Designing a minibinder against an HNH endonuclease from Bacillales

The site on this Bacillales HNH endonuclease poses a mixed chemical problem. A short, charged stretch of helix gives way to loops containing glycines, isoleucines, a lysine, a tyrosine and a threonine. A binder has to cover the nonpolar parts while compensating any polar groups that it takes away from water.

Target sequence: MGTPPRYGERRISKELYDELRDGTPTAKLREKVNEGIEDKIGTPDPALPGKYITDRLQADHIVSMKNIAKMENFDKSTKEQQLKVLNNEENFLGLSEAANKSKGSKSYSDWTIYKKEKIEVDPKFREEMIKKEKELEMKLQK

Starting binder, 71 residues in three helices: SVERLVREEMRPMEKFVEKYAEVDPDVRLIYEALKDMAARAKTPAEKRRIVAQSERFRASVEVVEEARAAQ

Predicted starting complex, target first:
């Protein structure tokens, strides 16, 4: 039985946050989300109806780094443990560059539209990712 | 031959790009990526896979654009 995430207001220093940002995603993770990328060129973007995959995907945290850093007790972990949490392969999805820029650090609950082209994020994709985000929040807090 | 298959797909793909890149600039990006992939492919099987990929992409765009034009 999972425990709901607890987002504390305890913040790590800006210096530590910047160091962690430089350590995630790893090159291994960037390559993992791009496994089979050549076969995906010209296929539909799963997040953005009417758009297509044109190039390499961006490795994006499903539960954002911003939210992970706010989790209760994250600031009590060693930097090595913090990076391990931030580089958990289960917490990554490959997004097109357009989807990644549109989403930024938003949760899937908050990311509803690609404003540049006025494309609603695919509702089925979004629903699935909201569920996965919730599951991962419980796993990553542990 | 596989070289004939590649040529026979890339020619209509060029005309396809001329027709649809104004509507969707990603069409040109995908054409260039597929062309580069075909040029770099080392085996006939890789080339056939890329041709099929190009055919599927082109067909999917044509279905959508034909439906839009019919309205």
């Amino acid at each position: 039985m999972g425990t709901p995430p607890r987002y504390g207001e305890r913040r790590i220093s800006k210096e530590l946050y910047d160091e962690l940002r430089d350590g995630t995603p790893t090159a291994k993770l960037r390559e993992k989300v791009n496994e089979g990328i050549e076969d995906k060129i010209g296929t539909p973007d799963p997040a953005l109806p009417g758009k297509y995959i044109t190039d390499r995907l961006q490795a994006d945290h499903i539960v954002s780094m911003k939210n992970i850093a706010k989790m209760e007790n994250f600031d009590k972990s060693t930097k090595e443990q913090q990076l391990k949490v931030l580089n958990n392969e289960e917490n990554f999805l490959g997004l097109s560059e357009a989807a990644n820029k549109s989403k930024g650090s938003k949760s899937y609950s908050d990311w509803t539209i690609y404003k540049k082209e006025k494309i609603e994020v695919d509702p089925k994709f979004r629903e699935e990712m909201i569920k996965k985000e919730k599951e991962l929040e419980m796993k990553l807090q542990k | 031959s596989v070289e004939r298959l590649v040529r026979e797909e890339m020619r209509p793909m060029e005309k396809f790009v001329e027709k649809y890149a104004e509507v969707d600039p990603d069409v040109r990006l995908i054409y260039e990526a597929l062309k580069d992939m075909a040029a770099r492919a080392k085996t006939p099987a890789e080339k056939r896979r890329i041709v099929a990929q190009s055919e599927r992409f082109r067909a999917s765009v044509e279905v959508v654009e034909e439906a839009r034009a019919a309205q």

All structures and rankings here were predicted by computer, and none was measured. Each design was made from, and compared with, the best one so far, called the template.

The first design carried Q53T. On helix 3, the binder's Q53 hydrogen-bonded to the backbone of target E38 and I41 and rested against D39. The design ranked far lower, and no reliable binding arrangement emerged. Threonine was probably too short to reach that backbone.

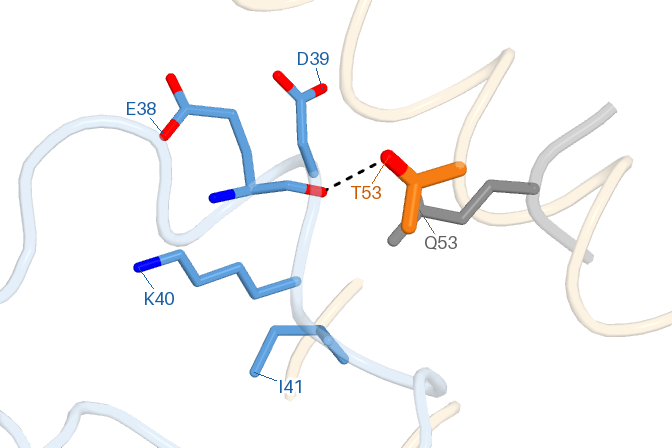
Q53T beside target E38, D39, K40 and I41, with the old side chain gray, the new one orange and target residues blue. In every panel, a dashed line is a polar contact in that particular model; the text counts only contacts that most of the models share.

Next came M37N, F57Q and V61L together. M37, on helix 2, lay against target E38, while on helix 3 F57 covered target G42 and Y52 and V61 touched Y52. This combination also ranked far lower and could not be placed with confidence. Making two nonpolar contacts polar was a plausible cause, though no single substitution could be blamed.

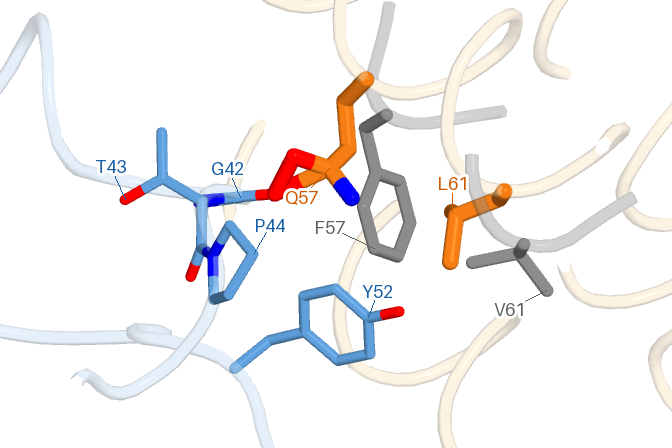
F57Q and V61L near target G42, T43, P44 and Y52.

F16L changed a helix 1 residue that had no consistent contact with the target. It ranked higher and became the template. Leucine stayed off the target too, and binder V61 lost its contact with target Y52, so the interface did not explain the gain. The binder's own helices may have fitted together better.

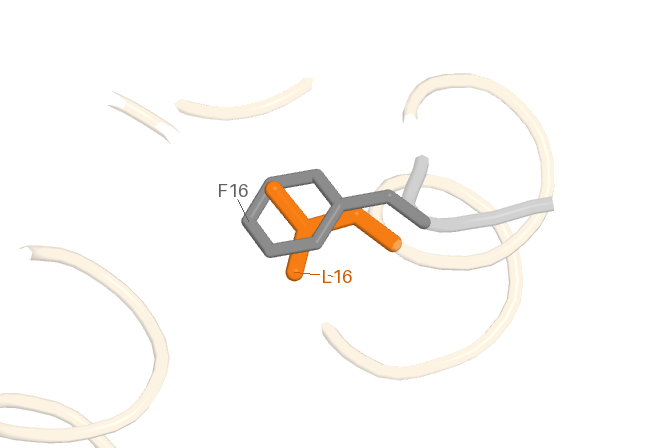
F16L, with no target residue close enough to be drawn.

S60Y replaced a helix 3 serine that only grazed target Y52. The ranking fell far below the template's, with no dependable placement of the binder. There was probably too little room for a second aromatic ring beside the target's tyrosine.

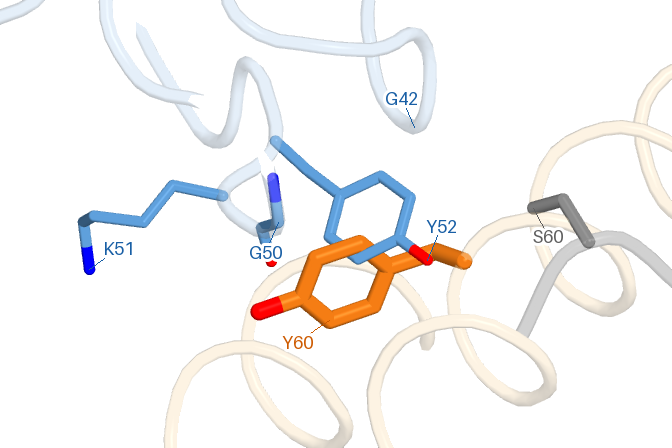
S60Y overlaid on the template's pose, near target G42, G50, K51 and Y52.

Q53K exchanged the glutamine that bonded to the backbone of target E38 and I41 for lysine. This design ranked lower. Lysine still lay against target D39 and bonded to the I41 backbone, but its other backbone partner was now D39, and binder S60 gained a hydrogen bond to target Y52. An amine can only donate hydrogen bonds when charged, so it may have matched this backbone less well than an amide, which also accepts them.

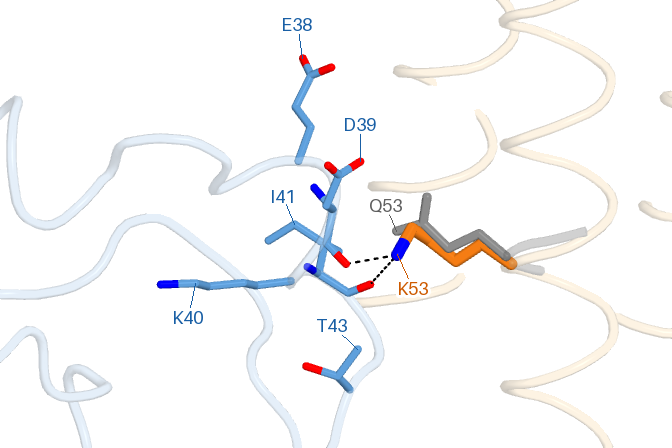
Q53K among target E38, D39, K40, I41 and T43.

On helix 2, R40W put tryptophan in place of an arginine that formed a salt bridge with target E38. The result ranked lower. Tryptophan found no lasting partner, and new contacts from binder V64 to target G50 and Y52 apparently did not make up for the missing charge pair.

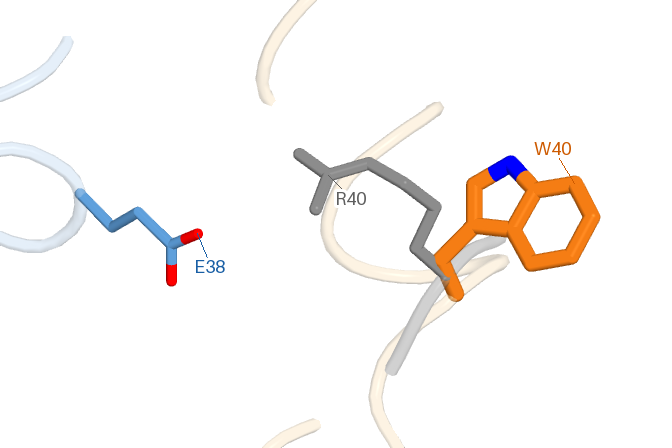
R40W beside target E38.

Q53R placed arginine where glutamine met the backbone of target E38 and I41. It too ranked lower. Arginine leaned on target D39 but made neither backbone bond, which was the likely cost. Elsewhere, binder L34 met target I41 and binder R49 paired with target D39, while the bridge from binder R40 to target E38 disappeared.

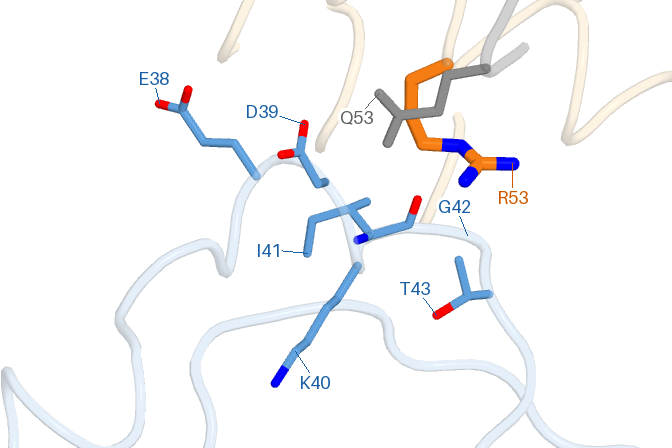
Q53R alongside target residues E38 through T43.

F57Y added a hydroxyl to the ring that covered target G42 and Y52. The design ranked far lower. Tyrosine kept only the G42 contact, binder I30 also lost target Y52, and the salt bridges from binder D26 and R40 broke. New contacts formed toward target I37, E38 and I41. A buried hydroxyl needs both space and a bonding partner, and accommodating it may have pushed the binder away from the target's tyrosine.

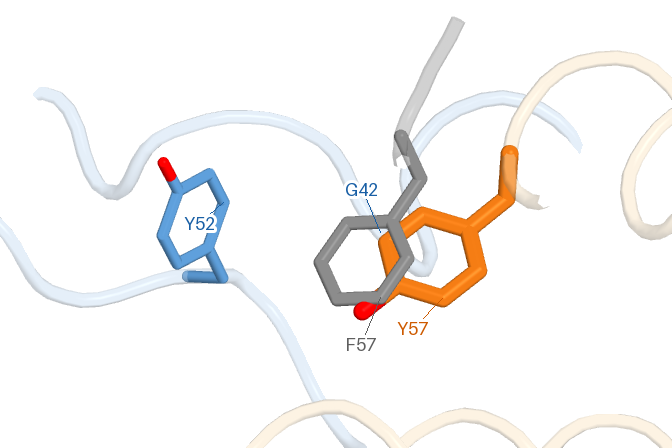
F57Y next to target G42 and Y52.

R68T altered an arginine near the end of helix 3 that, in the template, hydrogen-bonded to the backbone of target G50. It ranked far lower. Threonine made no stable contact, and although binder L34 reached target I41, binder R40 and Q53 both lost their bonds to target E38. The long arginine may have anchored one edge of the interface and so steadied the other.

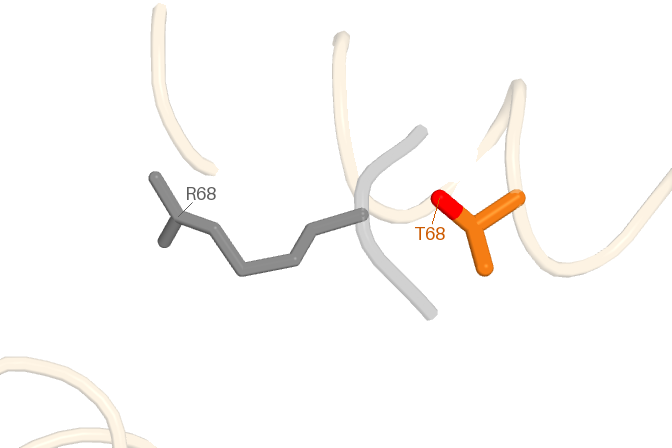
R68T with the old binder overlaid on the new pose and no target residue near enough to draw.

Another design combined D24F, F57Q and R68Y. D24, in the loop before helix 2, brushed target G50 and Y52, F57 sat on target G42 and Y52, and R68 bonded to the target's G50 backbone. Together they ranked far lower. Neither new aromatic residue held the target, and glutamine touched only G42. The binder shifted toward target I37 and I41, losing contacts with K51, Y52 and T54. Changing three neighbors of that loop probably released it, but their shares could not be separated.

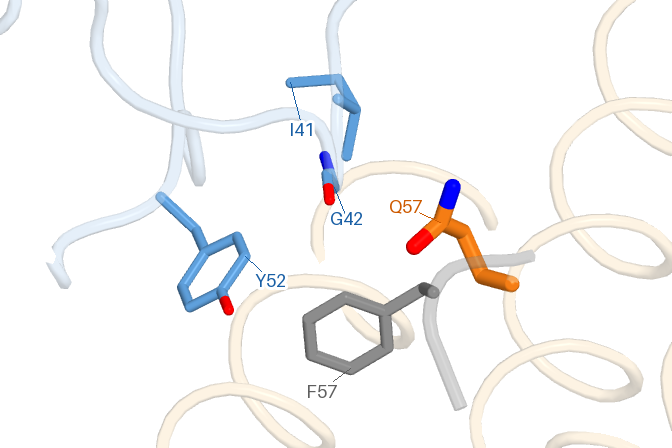
F57Q near target I41, G42 and Y52.

V17Y, L34Y and A70R were then made together. Of the old residues, only L34 on helix 2 approached the target, just reaching I41. This design ranked lower. The new Y34 lay against target I41 and bonded to its backbone, binder Q53 added a bond to the target's D39 backbone, and Y17 and R70 stayed off the interface. These added contacts did not account for the drop, which may have arisen within the binder's fold.

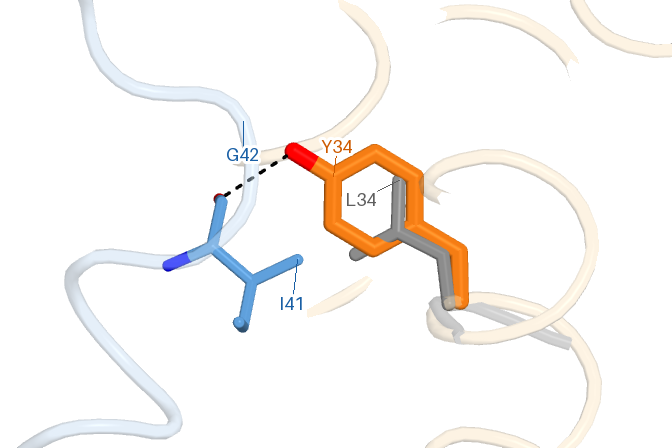
L34Y beside target I41 and G42.

The next design carried D26E, R49K and E55R. D26, on helix 2, formed a salt bridge with target K51 and touched T54, whereas R49 and E55 on helix 3 had no regular target partners. It ranked higher, and all three substitutions joined F16L in the template. E26 kept the earlier contacts, lay along target K51 and bonded to the Y52 backbone. K49 paired with target D39, binder L34 settled against target I41, and R55 stayed free. Better polar pairing at both ends of the site was a reasonable explanation, though no substitution was isolated here.

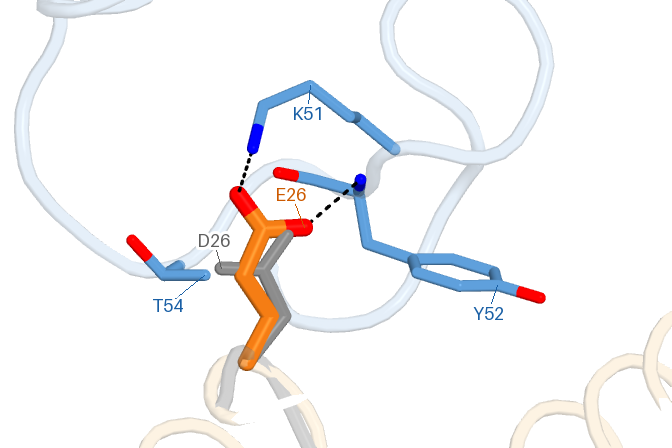
D26E with target K51, Y52 and T54.

I30V removed one carbon from a helix 2 residue that contacted target G42, Y52 and T54. The design ranked higher and was carried forward as the template. Valine kept G42 and T54 but gave up Y52. Since glycine has no side chain, a smaller group facing it may have let the helix sit more comfortably against the target's backbone.

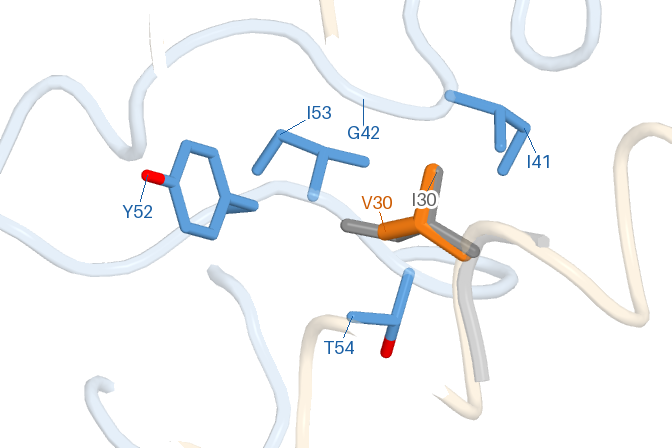
I30V among target I41, G42, Y52, I53 and T54.

D24Y changed the loop aspartate that lightly touched target G50 and Y52. It ranked far lower. Tyrosine made no persistent contact, and binder V30 lost target T54, although binder S60 gained contact and a hydrogen bond with target Y52. Aspartate often stabilizes the start of a helix, so an aromatic residue may have disturbed the turn into helix 2.

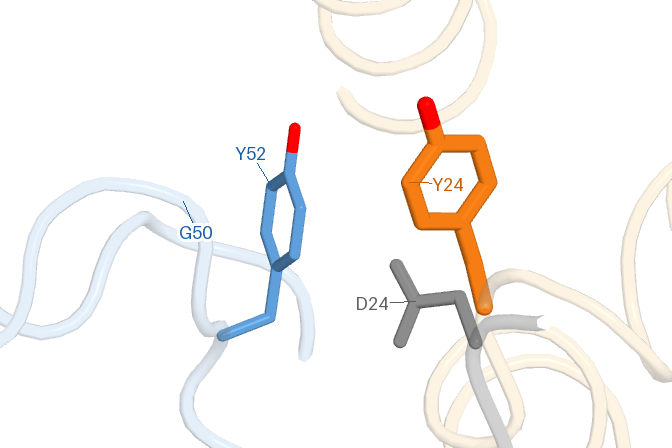
D24Y near target G50 and Y52.

E26D shortened the glutamate that engaged target K51, T54 and the Y52 backbone. The ranking was essentially unchanged, and the template kept E26. Aspartate made the same salt bridge and backbone bond and touched target Y52 and T54, while binder S60 bonded to Y52. Either acid seemed adequate, suggesting that the earlier three-part gain did not rest on D26E alone.

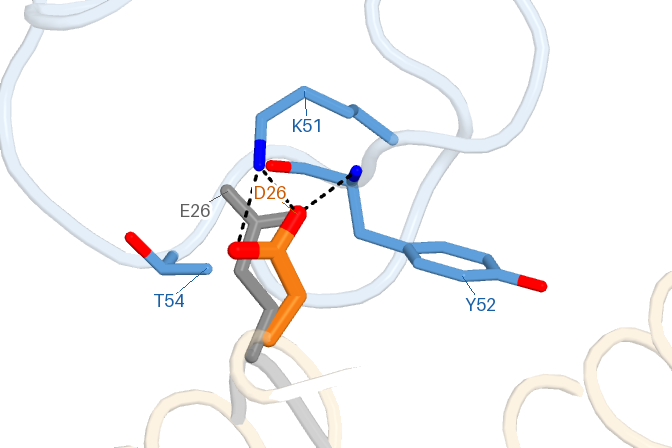
E26D with target K51, Y52 and T54.

E26D was then combined with V30I and F57L. E26 paired with target K51, V30 touched target G42 and T54, and F57 spanned target G42 and Y52. This design ranked far lower and gave no trustworthy complex. E26D alone had been neutral and isoleucine had supported a pose before, so suspicion fell on losing the flat ring at 57, although F57L was not tested alone.

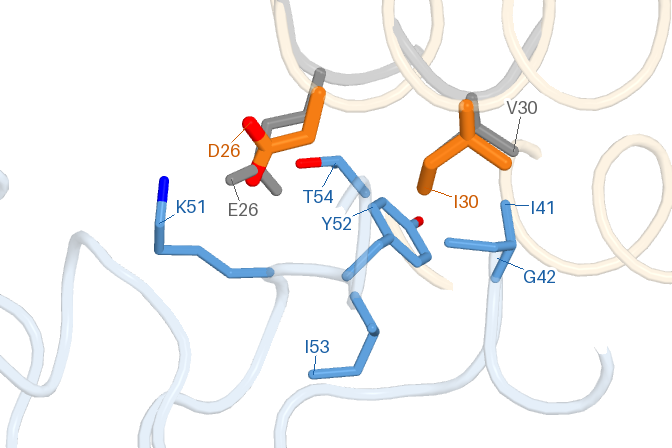
V30I and E26D overlaid on the template's pose, near target I41, G42 and K51 through T54.

D24N turned the aspartate at the fringe of target G50 and Y52 into its amide. It ranked about level with the template, which retained D24. Asparagine bonded to the target's G50 backbone, and binder S60 to target Y52. Set beside D24Y, this suggested that a small polar side chain mattered more here than the charge.

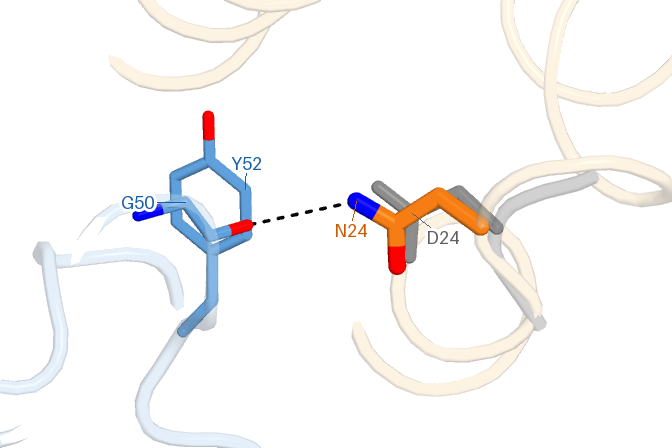
D24N near target G50 and Y52.

K49Q, Q53Y and F57H changed one face of helix 3. K49 had paired with target D39, Q53 had bonded to the backbone of target E38 and I41, and F57 had covered target G42 and Y52. The design ranked far lower, and its position on the target was uncertain. Losing a charge, an amide and a nonpolar ring at once probably removed too much of the interface.

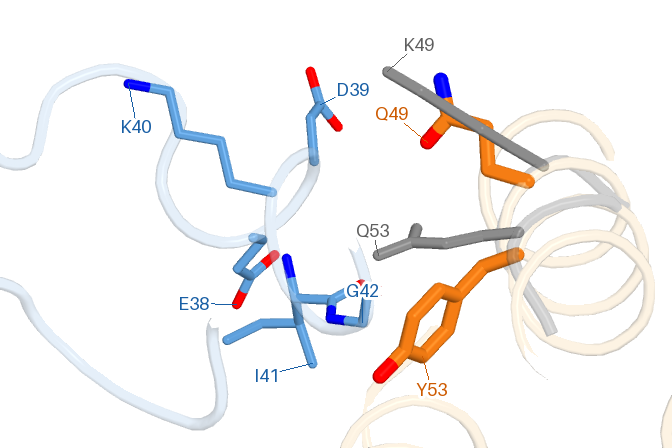
Q53Y and K49Q overlaid on the template's pose, beside target residues E38 through G42.

M37I replaced the helix 2 methionine that now rested on target E38 and I41. It ranked about the same, so M37 stayed. Isoleucine touched the same two residues, suggesting that either nonpolar shape could serve.

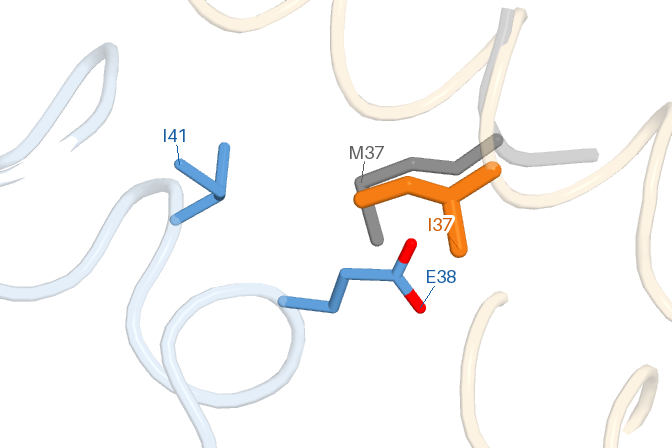
M37I beside target E38 and I41.

The best design overall carried F16L, D26E, I30V, R49K and E55R. It ranked far higher than the starting binder, and its interface was predicted with confidence.

Final sequence: SVERLVREEMRPMEKLVEKYAEVDPEVRLVYEALKDMAARAKTPAEKRKIVAQSRRFRASVEVVEEARAAQ

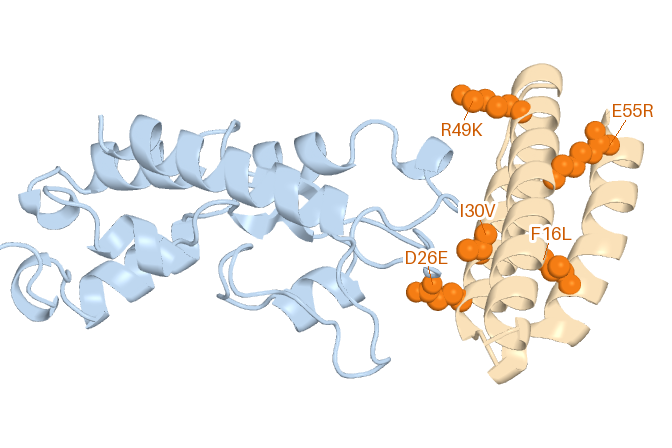
The final complex, with the target pale blue, the binder pale orange and side chains that differ from the start as orange spheres.

The predictions favor a binder that bonds to this target's exposed backbone around a compact nonpolar patch. On helix 3, that means glutamine at 53 for the backbone of target E38 and I41, phenylalanine at 57 over target G42 and Y52, and arginine at 68 reaching the target's G50 backbone. On helix 2, they favor valine over isoleucine at 30, facing target G42 and T54, and accept methionine or isoleucine at 37. Binder L29, L34, V61 and V64 complete the modelled patch. Around it, they favor matched charges: either acid at 26 for target K51, arginine at 40 for target E38 and, less certainly, lysine at 49 for target D39. Away from the interface, leucine is preferred to phenylalanine at 16.

The predictions argue against bulky aromatic residues at binder positions 24, 40 and 60, against added polarity at 57, and against shortening 68 or trading the amide at 53 for a shorter or positively charged group. Extra contacts alone did not raise a design's rank, and the favored designs held both the target's acidic helix and its loop around Y52.